Supplementary Note: Sequence Edits at the Interface Between an Antibody Fv and a HEAT Repeat Protein

The surface covered by the binder lies on a HEAT repeat domain-containing protein from Candidatus Melainabacteria bacterium, a fold built from stacked pairs of helices. One helix presents Lys11, Ile15, Glu19, Val22 and Tyr23; the loop after it adds Asn26, Pro27 and Leu28. Beside these lie Asp52, Pro53, Ile54, Asn57 and Asp61, then His85, Glu88, Leu89 and Ile92. The site therefore mixes greasy patches with acidic side chains. All structures and outcomes given here are computed predictions; none is an assay result.

Target: MLNQKDEEIRKKISIELCENLVYRLNPLQKKETKIGALIAIKNLIKESKINDPILENCLIDAIIDNDVEIRLLIHQIIKEIANPHIIELLKIKLNNDETNDSVKKEIEELLHSF

The binder is an antibody Fv, numbered sequentially along each chain. In the starting model, VH covers most of the helical surface, with Arg33 and Lys59 both pairing with target Glu19, while VL sits over Tyr23 and the Asn26 to Leu28 loop. Each mutant is compared with the parent sequence, meaning the best design so far.

Starting design, VH and VL: VH: EVQLQQSGPELVKPGASVKMSCKASGYTFTYYRIHWVKQKPGQGLEWIGYILPYYDYTKYNEKFKGKATLTSDKSSSTAYMELSSLTSEDSAVYYCARDFHFHYWGQGTLVTVSA VL: DIVMTQSPATLSVTPGDRVSLSCRASQSIENVLHWYRQKSHESPRLLIKYVAILMSGIPSRFSGSGSGSDFTLSINSVEPEDVGVYYCQNALNFPLTFGSGTKLEIK

This is the structural model for those sequences.
Amino acid sequence: MLNQKDEEIRKKISIELCENLVYRLNPLQKKETKIGALIAIKNLIKESKINDPILENCLIDAIIDNDVEIRLLIHQIIKEIANPHIIELLKIKLNNDETNDSVKKEIEELLHSF
Amino acid sequence: EVQLQQSGPELVKPGASVKMSCKASGYTFTYYRIHWVKQKPGQGLEWIGYILPYYDYTKYNEKFKGKATLTSDKSSSTAYMELSSLTSEDSAVYYCARDFHFHYWGQGTLVTVSA
Amino acid sequence: DIVMTQSPATLSVTPGDRVSLSCRASQSIENVLHWYRQKSHESPRLLIKYVAILMSGIPSRFSGSGSGSDFTLSINSVEPEDVGVYYCQNALNFPLTFGSGTKLEIK
Repeated sequence: MLNQKDEEIRKKISIELCENLVYRLNPLQKKETKIGALIAIKNLIKESKINDPILENCLIDAIIDNDVEIRLLIHQIIKEIANPHIIELLKIKLNNDETNDSVKKEIEELLHSF
Repeated sequence: EVQLQQSGPELVKPGASVKMSCKASGYTFTYYRIHWVKQKPGQGLEWIGYILPYYDYTKYNEKFKGKATLTSDKSSSTAYMELSSLTSEDSAVYYCARDFHFHYWGQGTLVTVSA
Repeated sequence: DIVMTQSPATLSVTPGDRVSLSCRASQSIENVLHWYRQKSHESPRLLIKYVAILMSGIPSRFSGSGSGSDFTLSINSVEPEDVGVYYCQNALNFPLTFGSGTKLEIK
């Protein structure tokens, strides 16, 4: 009962974080807002052990931010997760023709760090 | 390529229910929300709600609670919407669309409620 | 619910005209606004996301501007294939809401 209730709360938080990540990491958002959202996600993954495929997919979808500092912060979060699922998502993103070459090079370097 | 293929048109009587489908391909179905949008003939667009198939998590426009029920079948990569207690106000084209900026749309399902 | 108000309701133009379509939100939606065009008997097509980001394959004559609660879609030289109904969308807050639409016609 308690474990199932805690799991439902964690799932709901992950769904809401993904929704906020989409809104807060849009290309026109202020850098400070993006950093704040990413730091909150990093802390939730690290301290609350929220390890959720929906959140992982959202992070990977956001890896194409125009700001290199934002991309590097996302890389740090991905390293904190470092599970087979997020590694698979990175490989899918690397093979996507719509991913630009500089982002592909960054993904390749990230993959080699595992 | 991402595609959303919707079921065909429905002609139904008032008081009945109808269930329509949206079959997804070209991406990982369970990770992305499928939204449903209503368009009455000659009118604008109304957001009904979404389903996130990974958890079968739904969010509804309050206006459509009790009218629409959203479900999914992960094994067939298909989202469903059921409309209940049909009236003439439910006659519309219903679209499915993927995620928050709706880049991918189904072709629409026409529902006609006729006495 | 955030009400999206579009004006004008109908816009009749000659090819080559510069046009602007207005979209106003009843409260701030920051920059989380998208523009769609729907041609007769077709699904809506996303033209512009986040106020100003053109989707791949959309001609450069289309542009978007604004922030907060006032937004504009502009076409700097209208072509016949631009005919259709244009909708703006609040995508910040649930329920997601669309404007009533602006119908673009050729004279």

1. The edit is VL Glu30Asp, in CDR-L1. With it, the parent sequence is predicted to bind the target less strongly. Glu30 hydrogen-bonds to target Gln29; the shorter Asp30 keeps the negative charge but turns to Tyr23, which it both hydrogen-bonds and packs against. VH Tyr55 also loses its packing on Asp52. The contacts do not clearly account for the drop. The parent sequence stays as it was.

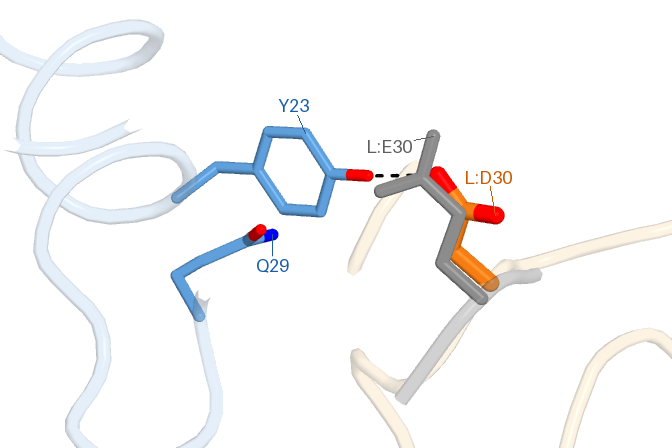
Close-up of VL Glu30Asp, with the old side chain gray, the new one orange, and target Tyr23 and Gln29 blue. Here and below, any dashes link polar atoms that lie close in one sampled model; only those that persist from model to model count as bonds in the text.

2. The edit is VH Tyr50Arg, in CDR-H2. For this mutant, the modelled interface with the target binds worse. Tyr50 hydrogen-bonds to target Glu19, and Arg50 replaces that bond with a salt bridge. VH Tyr57 gains a hydrogen bond to Glu8, while VL Phe94 no longer packs on Glu19. Because Arg33 and Lys59 already bring positive charge to Glu19, a third such group is probably redundant there. The parent sequence is kept.

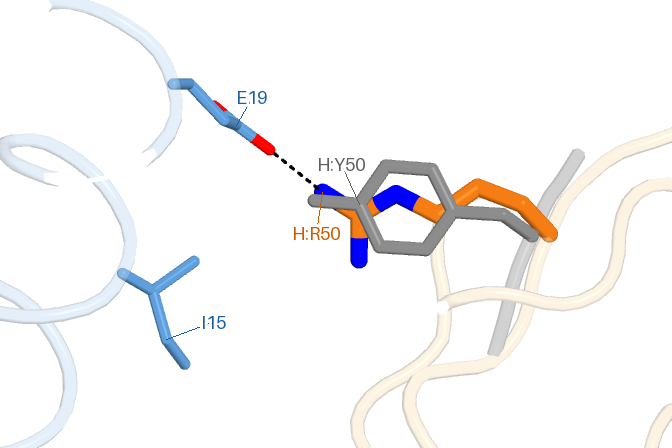
Close-up of VH Tyr50Arg with target Ile15 and Glu19.

3. The edit is VH Thr28Ile, in CDR-H1. Carrying it, the modelled complex appears more stable than that of the parent sequence. Thr28 has no steady contact with the target, whereas Ile28 lightly touches Leu89 and Ile92. Two contacts elsewhere disappear: VH Tyr55 on Asp52 and VL Leu92 on Tyr23. The likely benefit is a nonpolar side chain facing nonpolar neighbors. This mutant becomes the parent sequence.

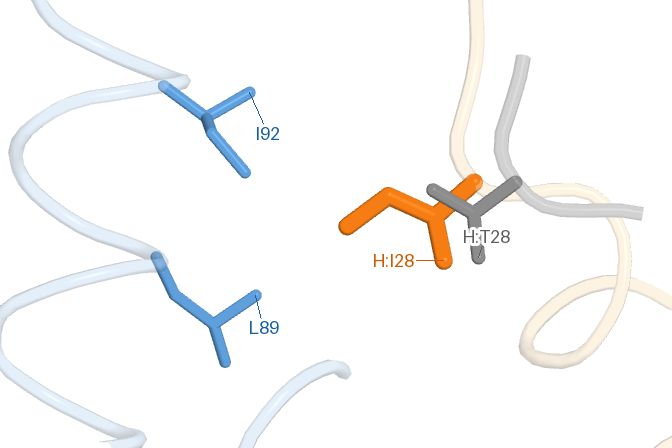
Close-up of VH Thr28Ile with target Leu89 and Ile92.

4. The edits are VH Tyr54Trp + VH Tyr55Trp, both in CDR-H2, + VL Val32Leu in CDR-L1. The model suggests that together they leave affinity for the target far lower than before. Trp54 stays on Pro53 but trades Ile54 for His85. Trp55 keeps Lys11 and Ile15 but loses Ile54 and the hydrogen bond to Asp52. Leu32 packs more firmly on Tyr23. VH Tyr32 also loses its contacts with Asp61. The bulkier tryptophans may fit this surface poorly, though the three edits cannot be separated. The parent sequence stands.

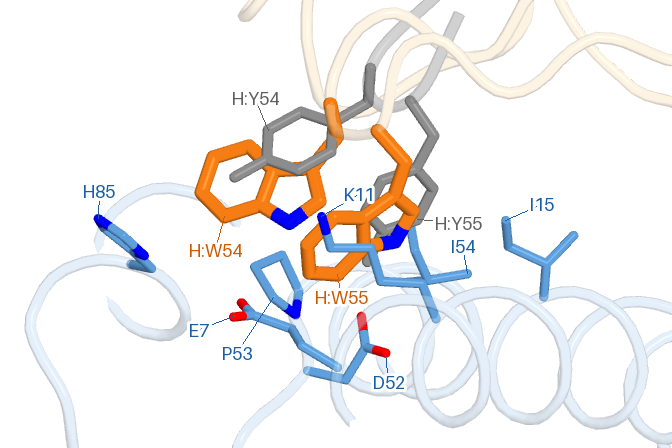
Close-up of VH Tyr54Trp and Tyr55Trp with target Glu7, Lys11, Ile15, Asp52, Pro53, Ile54 and His85.

5. The edit is VH Tyr57Phe, in CDR-H2. Following it, predicted binding to the target is reduced. The change removes only a hydroxyl group, and the ring packs on target Ile15 before and after. No hydrogen bond from Tyr57 is seen in the parent model, so the listed contacts leave the loss unexplained. The parent sequence is unchanged.

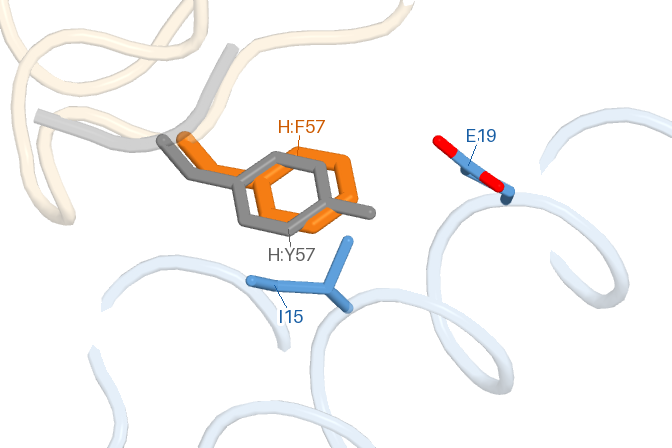
Close-up of VH Tyr57Phe with target Ile15 and Glu19.

6. The edit is VH Tyr54Lys, in CDR-H2. Applied to the parent sequence, it is predicted to be strongly detrimental to binding the target. Lys54 still packs on Pro53 and Ile54, as Tyr54 does. Nearby, VH Tyr55 gains packing on Asp52 but loses Ile15, and VL Leu92 regains Tyr23. The contact count hardly changes, but its quality probably does: a flexible, charged chain suits a proline and an isoleucine less well than an aromatic ring. The parent sequence carries on.

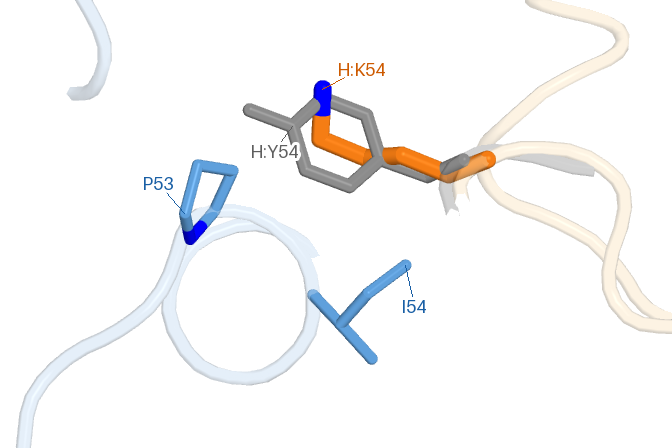
Close-up of VH Tyr54Lys with target Pro53 and Ile54.

7. The edits are VH Tyr32Met in CDR-H1 + VH Tyr50Asn + VH Leu52Arg, both in CDR-H2. With all three, the parent sequence is predicted to bind the target less strongly. Tyr32 hydrogen-bonds to and packs on Asn57 and Asp61; Met32 only grazes Ile54 and Asn57. Asn50 loses the hydrogen bond to Glu19. Arg52 keeps the packing of Leu52 on Ile15 and Ile54 and adds salt bridges to Glu19 and Asp52. The whole pose shifts, so the new charge pairs seem not to repay the lost tyrosine contacts, and no single edit can be blamed. The parent sequence remains.

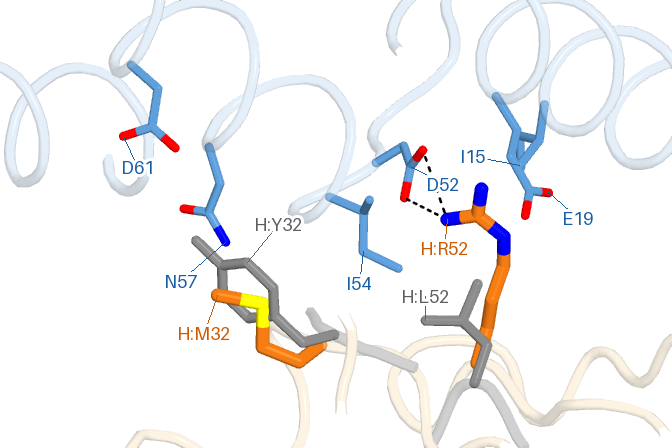
Close-up of VH Tyr32Met and Leu52Arg with target Ile15, Glu19, Asp52, Ile54, Asn57 and Asp61.

8. The edits are VH Tyr32Phe in CDR-H1 + VH Tyr50His + VH Tyr57Phe, both in CDR-H2. For this mutant, the modelled interface with the target binds far worse. In the parent, Tyr32 hydrogen-bonds to Asn57 and Asp61, Tyr50 does so to Glu19, and Tyr57 packs on Ile15. The mutant's placement is too uncertain to say what replaces them. Phe32 cannot make the side-chain hydrogen bonds of Tyr32, which may contribute. Tyr57Phe alone gives a smaller predicted loss, so the rest comes from the other edits or the combination. The parent sequence is retained.

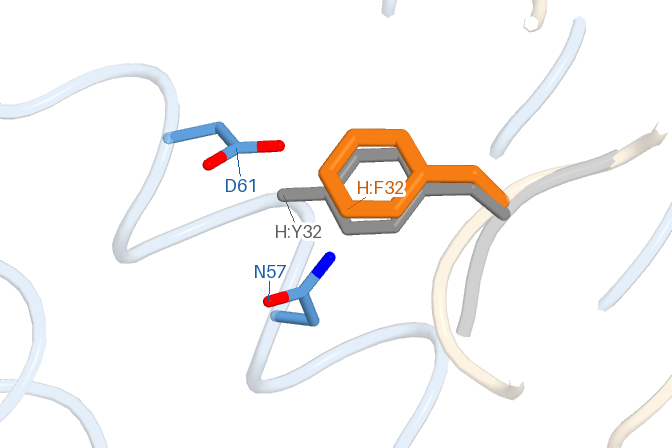
Close-up of VH Tyr32Phe, laid onto the earlier design's pose, with target Asn57 and Asp61.

9. The edit is VL Ile53Val, in CDR-L2. Carrying it, the modelled complex appears less stable than that of the parent sequence. Both side chains pack on Pro27 in the target loop. Valine is slightly smaller, so it probably covers a little less of this nonpolar spot. In the new model VH Asp99 also lies near target Asp61, two like charges. The parent sequence holds its place.

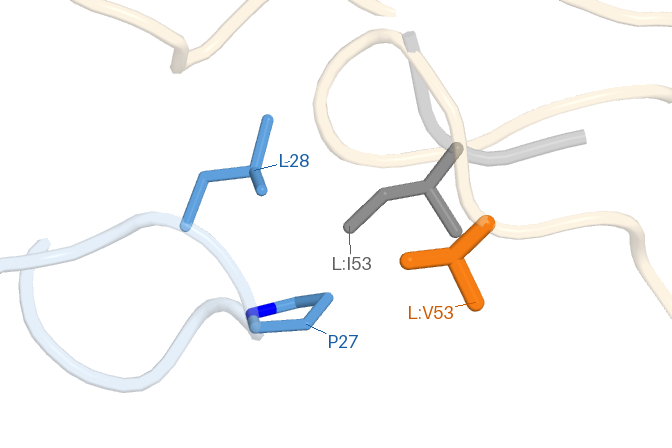
Close-up of VL Ile53Val with target Pro27 and Leu28.

10. The edit is VL Ala91Gly, in CDR-L3. The model suggests that it leaves affinity for the target lower than before. Ala91 makes only marginal contact with Tyr23. Gly91 has no side chain to offer, yet its backbone hydrogen-bonds to Tyr23, and neighboring VL Leu92 packs on the same residue. These contacts look like gains, so they do not explain the result. The parent sequence is not replaced.

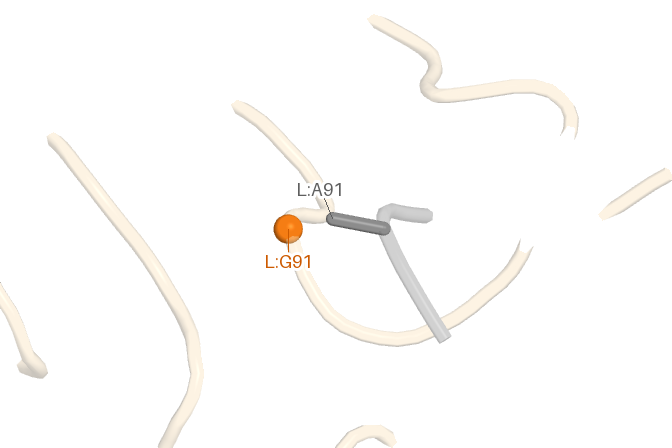
Close-up of VL Ala91Gly, where no target residue is close enough to be drawn.

11. The edit is VH Arg33Leu, in CDR-H1. Following it, predicted binding to the target is greatly reduced. Arg33 forms a salt bridge with target Glu19, packs on it, and hydrogen-bonds to the backbone of Ile15. Leucine has neither the charge nor the hydrogen-bonding groups for those roles, which is the probable cause. The mutant's pose is too uncertain to show what Leu33 does instead. The parent sequence is maintained.

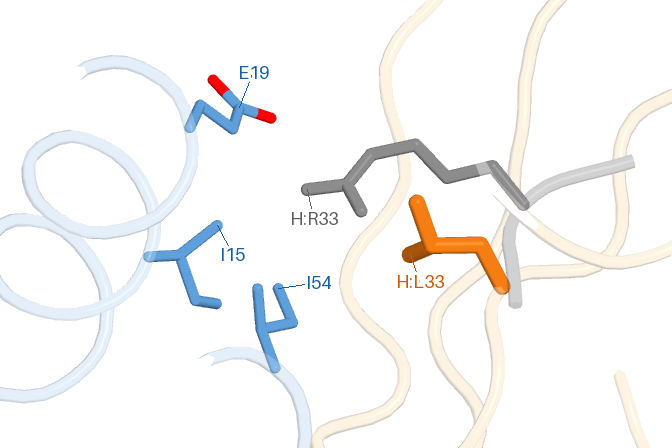
Close-up of VH Arg33Leu with target Ile15, Glu19 and Ile54.

12. The edit is VH Tyr57Gly, in CDR-H2. Applied to the parent sequence, it is predicted to be strongly detrimental to binding the target. Tyr57 packs on Ile15, and glycine has no side chain with which to do so. Losing the ring probably matters, since Phe57, which keeps it, gives a smaller predicted loss. The model does not settle on a reliable placement for this mutant, so its contacts cannot be read. The parent sequence persists.

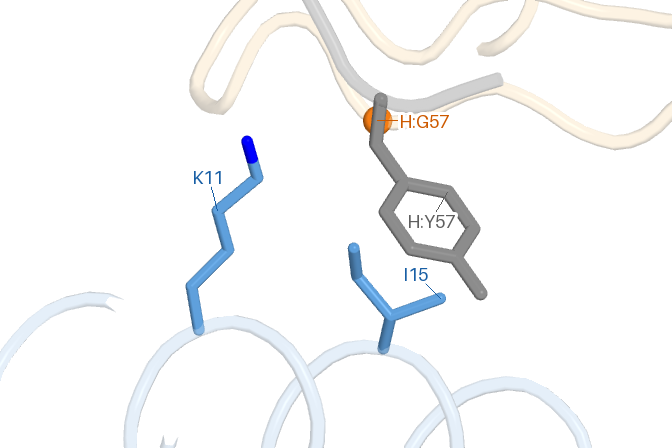
Close-up of VH Tyr57Gly with target Lys11 and Ile15.

13. The edit is VL Ala91Phe, in CDR-L3. With it, the parent sequence is predicted to bind the target less strongly. Phe91 packs on Tyr23, which Ala91 scarcely reaches. Against that gain, VH Tyr32 loses its packing on Asp61 and VH Tyr104 its hydrogen bond to Glu98. The large ring may disturb how the rest of the binder settles. The parent sequence is still the reference.

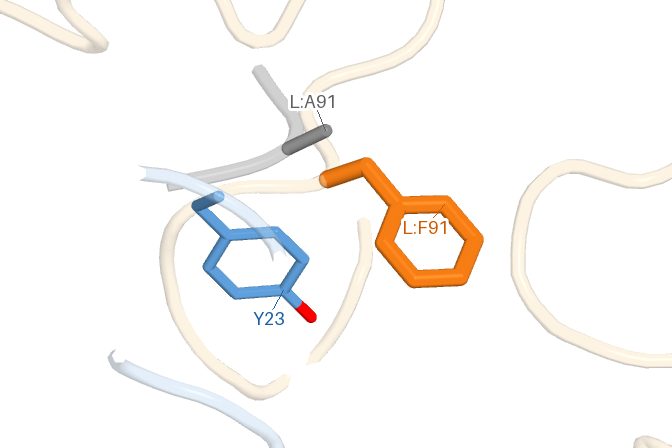
Close-up of VL Ala91Phe with target Tyr23.

14. The edit is VH Tyr31Thr, in CDR-H1. For this mutant, the modelled interface with the target binds worse. Tyr31 packs on Pro53, Ile54, Asn57, His85 and Leu89 and hydrogen-bonds to His85. Thr31 keeps packing on Pro53 and Ile54 and hydrogen-bonds to Asn57 through both backbone and side chain. VH Ile28 picks up Glu88 and Leu89, but VH Tyr32 loses its hydrogen bond to Asn57 and its packing on Asp61. A side chain both small and polar probably offers little to Pro53 and Ile54. The parent sequence does not change.

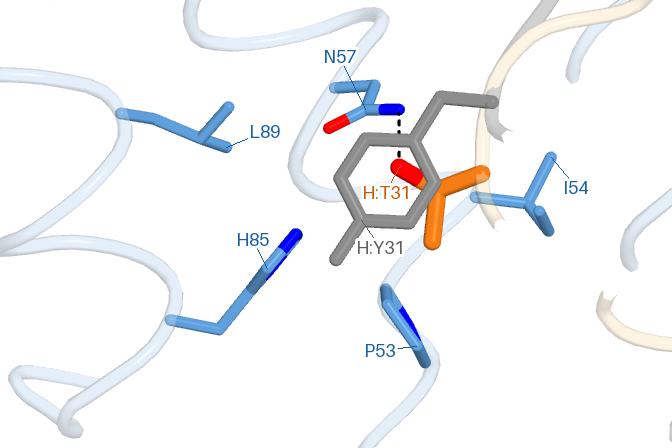
Close-up of VH Tyr31Thr with target Pro53, Ile54, Asn57, His85 and Leu89.

15. The edits are VH Tyr31Val in CDR-H1 + VL Ala91Gly + VL Phe94Tyr, both in CDR-L3. Carrying them, the modelled complex appears more stable than that of the parent sequence. Val31 gives up His85 and Leu89 but packs on Pro53, Ile54 and Asn57, with a backbone hydrogen bond to Asn57. VH Ile28 again reaches Glu88 and Leu89. Gly91 has no steady contact. Tyr94 keeps the packing of Phe94 on Glu19 and adds a hydrogen bond, a plausible source of benefit. Still, the edits arrive together and the credit cannot be divided. This mutant becomes the parent sequence.

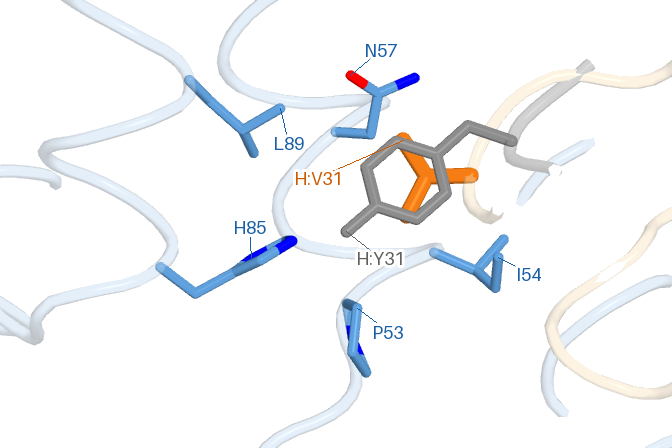
Close-up of VH Tyr31Val with target Pro53, Ile54, Asn57, His85 and Leu89.

16. The edit is VL Glu30Asp, in CDR-L1, now on a parent sequence that differs from the starting design. The model suggests that it leaves affinity for the target higher than before. In this parent, Glu30 already hydrogen-bonds to and packs on Tyr23. Asp30 keeps the hydrogen bond without the packing, and VL Val32 now packs on Tyr23. The shorter acid may leave more room for Val32. The same edit is predicted to weaken the starting design, so its value seems to depend on the surrounding sequence. This mutant becomes the parent sequence.

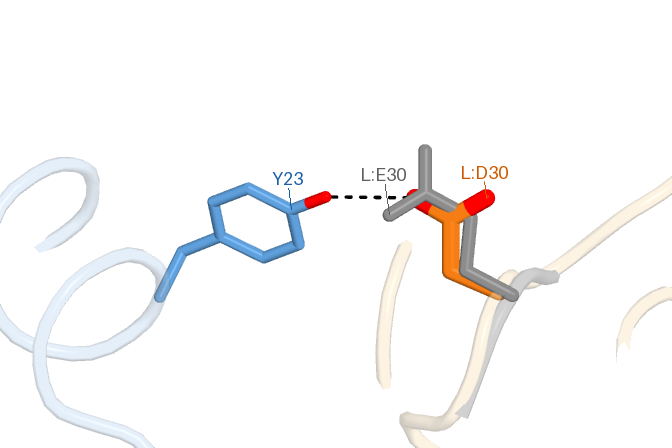
Close-up of VL Glu30Asp with target Tyr23.

The last mutant is the best design overall, and its binding is predicted to be far better than that of the starting design. It carries VH Thr28Ile + VH Tyr31Val + VL Glu30Asp + VL Ala91Gly + VL Phe94Tyr.

Final design, VH and VL: VH: EVQLQQSGPELVKPGASVKMSCKASGYIFTVYRIHWVKQKPGQGLEWIGYILPYYDYTKYNEKFKGKATLTSDKSSSTAYMELSSLTSEDSAVYYCARDFHFHYWGQGTLVTVSA VL: DIVMTQSPATLSVTPGDRVSLSCRASQSIDNVLHWYRQKSHESPRLLIKYVAILMSGIPSRFSGSGSGSDFTLSINSVEPEDVGVYYCQNGLNYPLTFGSGTKLEIK

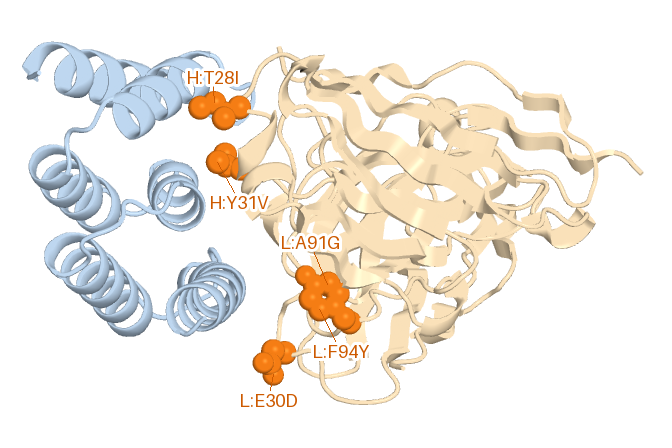
The whole final complex, target pale blue and binder pale orange, with the side chains that differ from the start as orange spheres.

Taken together, the predictions favor a binder that matches this surface patch by patch. Target Glu19 wants one well-placed positive charge, VH Arg33, with neutral hydrogen-bonding partners around it: Tyr at VH 50 and, less certainly, Tyr at VL 94. Replacing Arg33 with leucine is costly, and so, to a lesser degree, is adding arginine at VH 50. Ile15, Pro53 and Ile54 favor the tyrosines at VH 54 and 57. Lysine at 54 and glycine at 57 are best avoided, and even phenylalanine at 57 carries a predicted cost. Tyrosine also looks preferable at VH 32, facing Asn57 and Asp61, and at VH 55, near Asp52, as does leucine at VH 52, but the evidence against their replacements comes only from combined edits. At the edge near Leu89 and Ile92, a nonpolar side chain at VH 28 helps. At VH 31, valine appears in a favorable combination while threonine alone does not help. On the VL side, Pro27 favors isoleucine over valine at position 53. Near Tyr23, a short acid at VL 30 helps only in the later background, and at VL 91 neither phenylalanine nor glycine helps alone, though glycine is tolerated within the best design.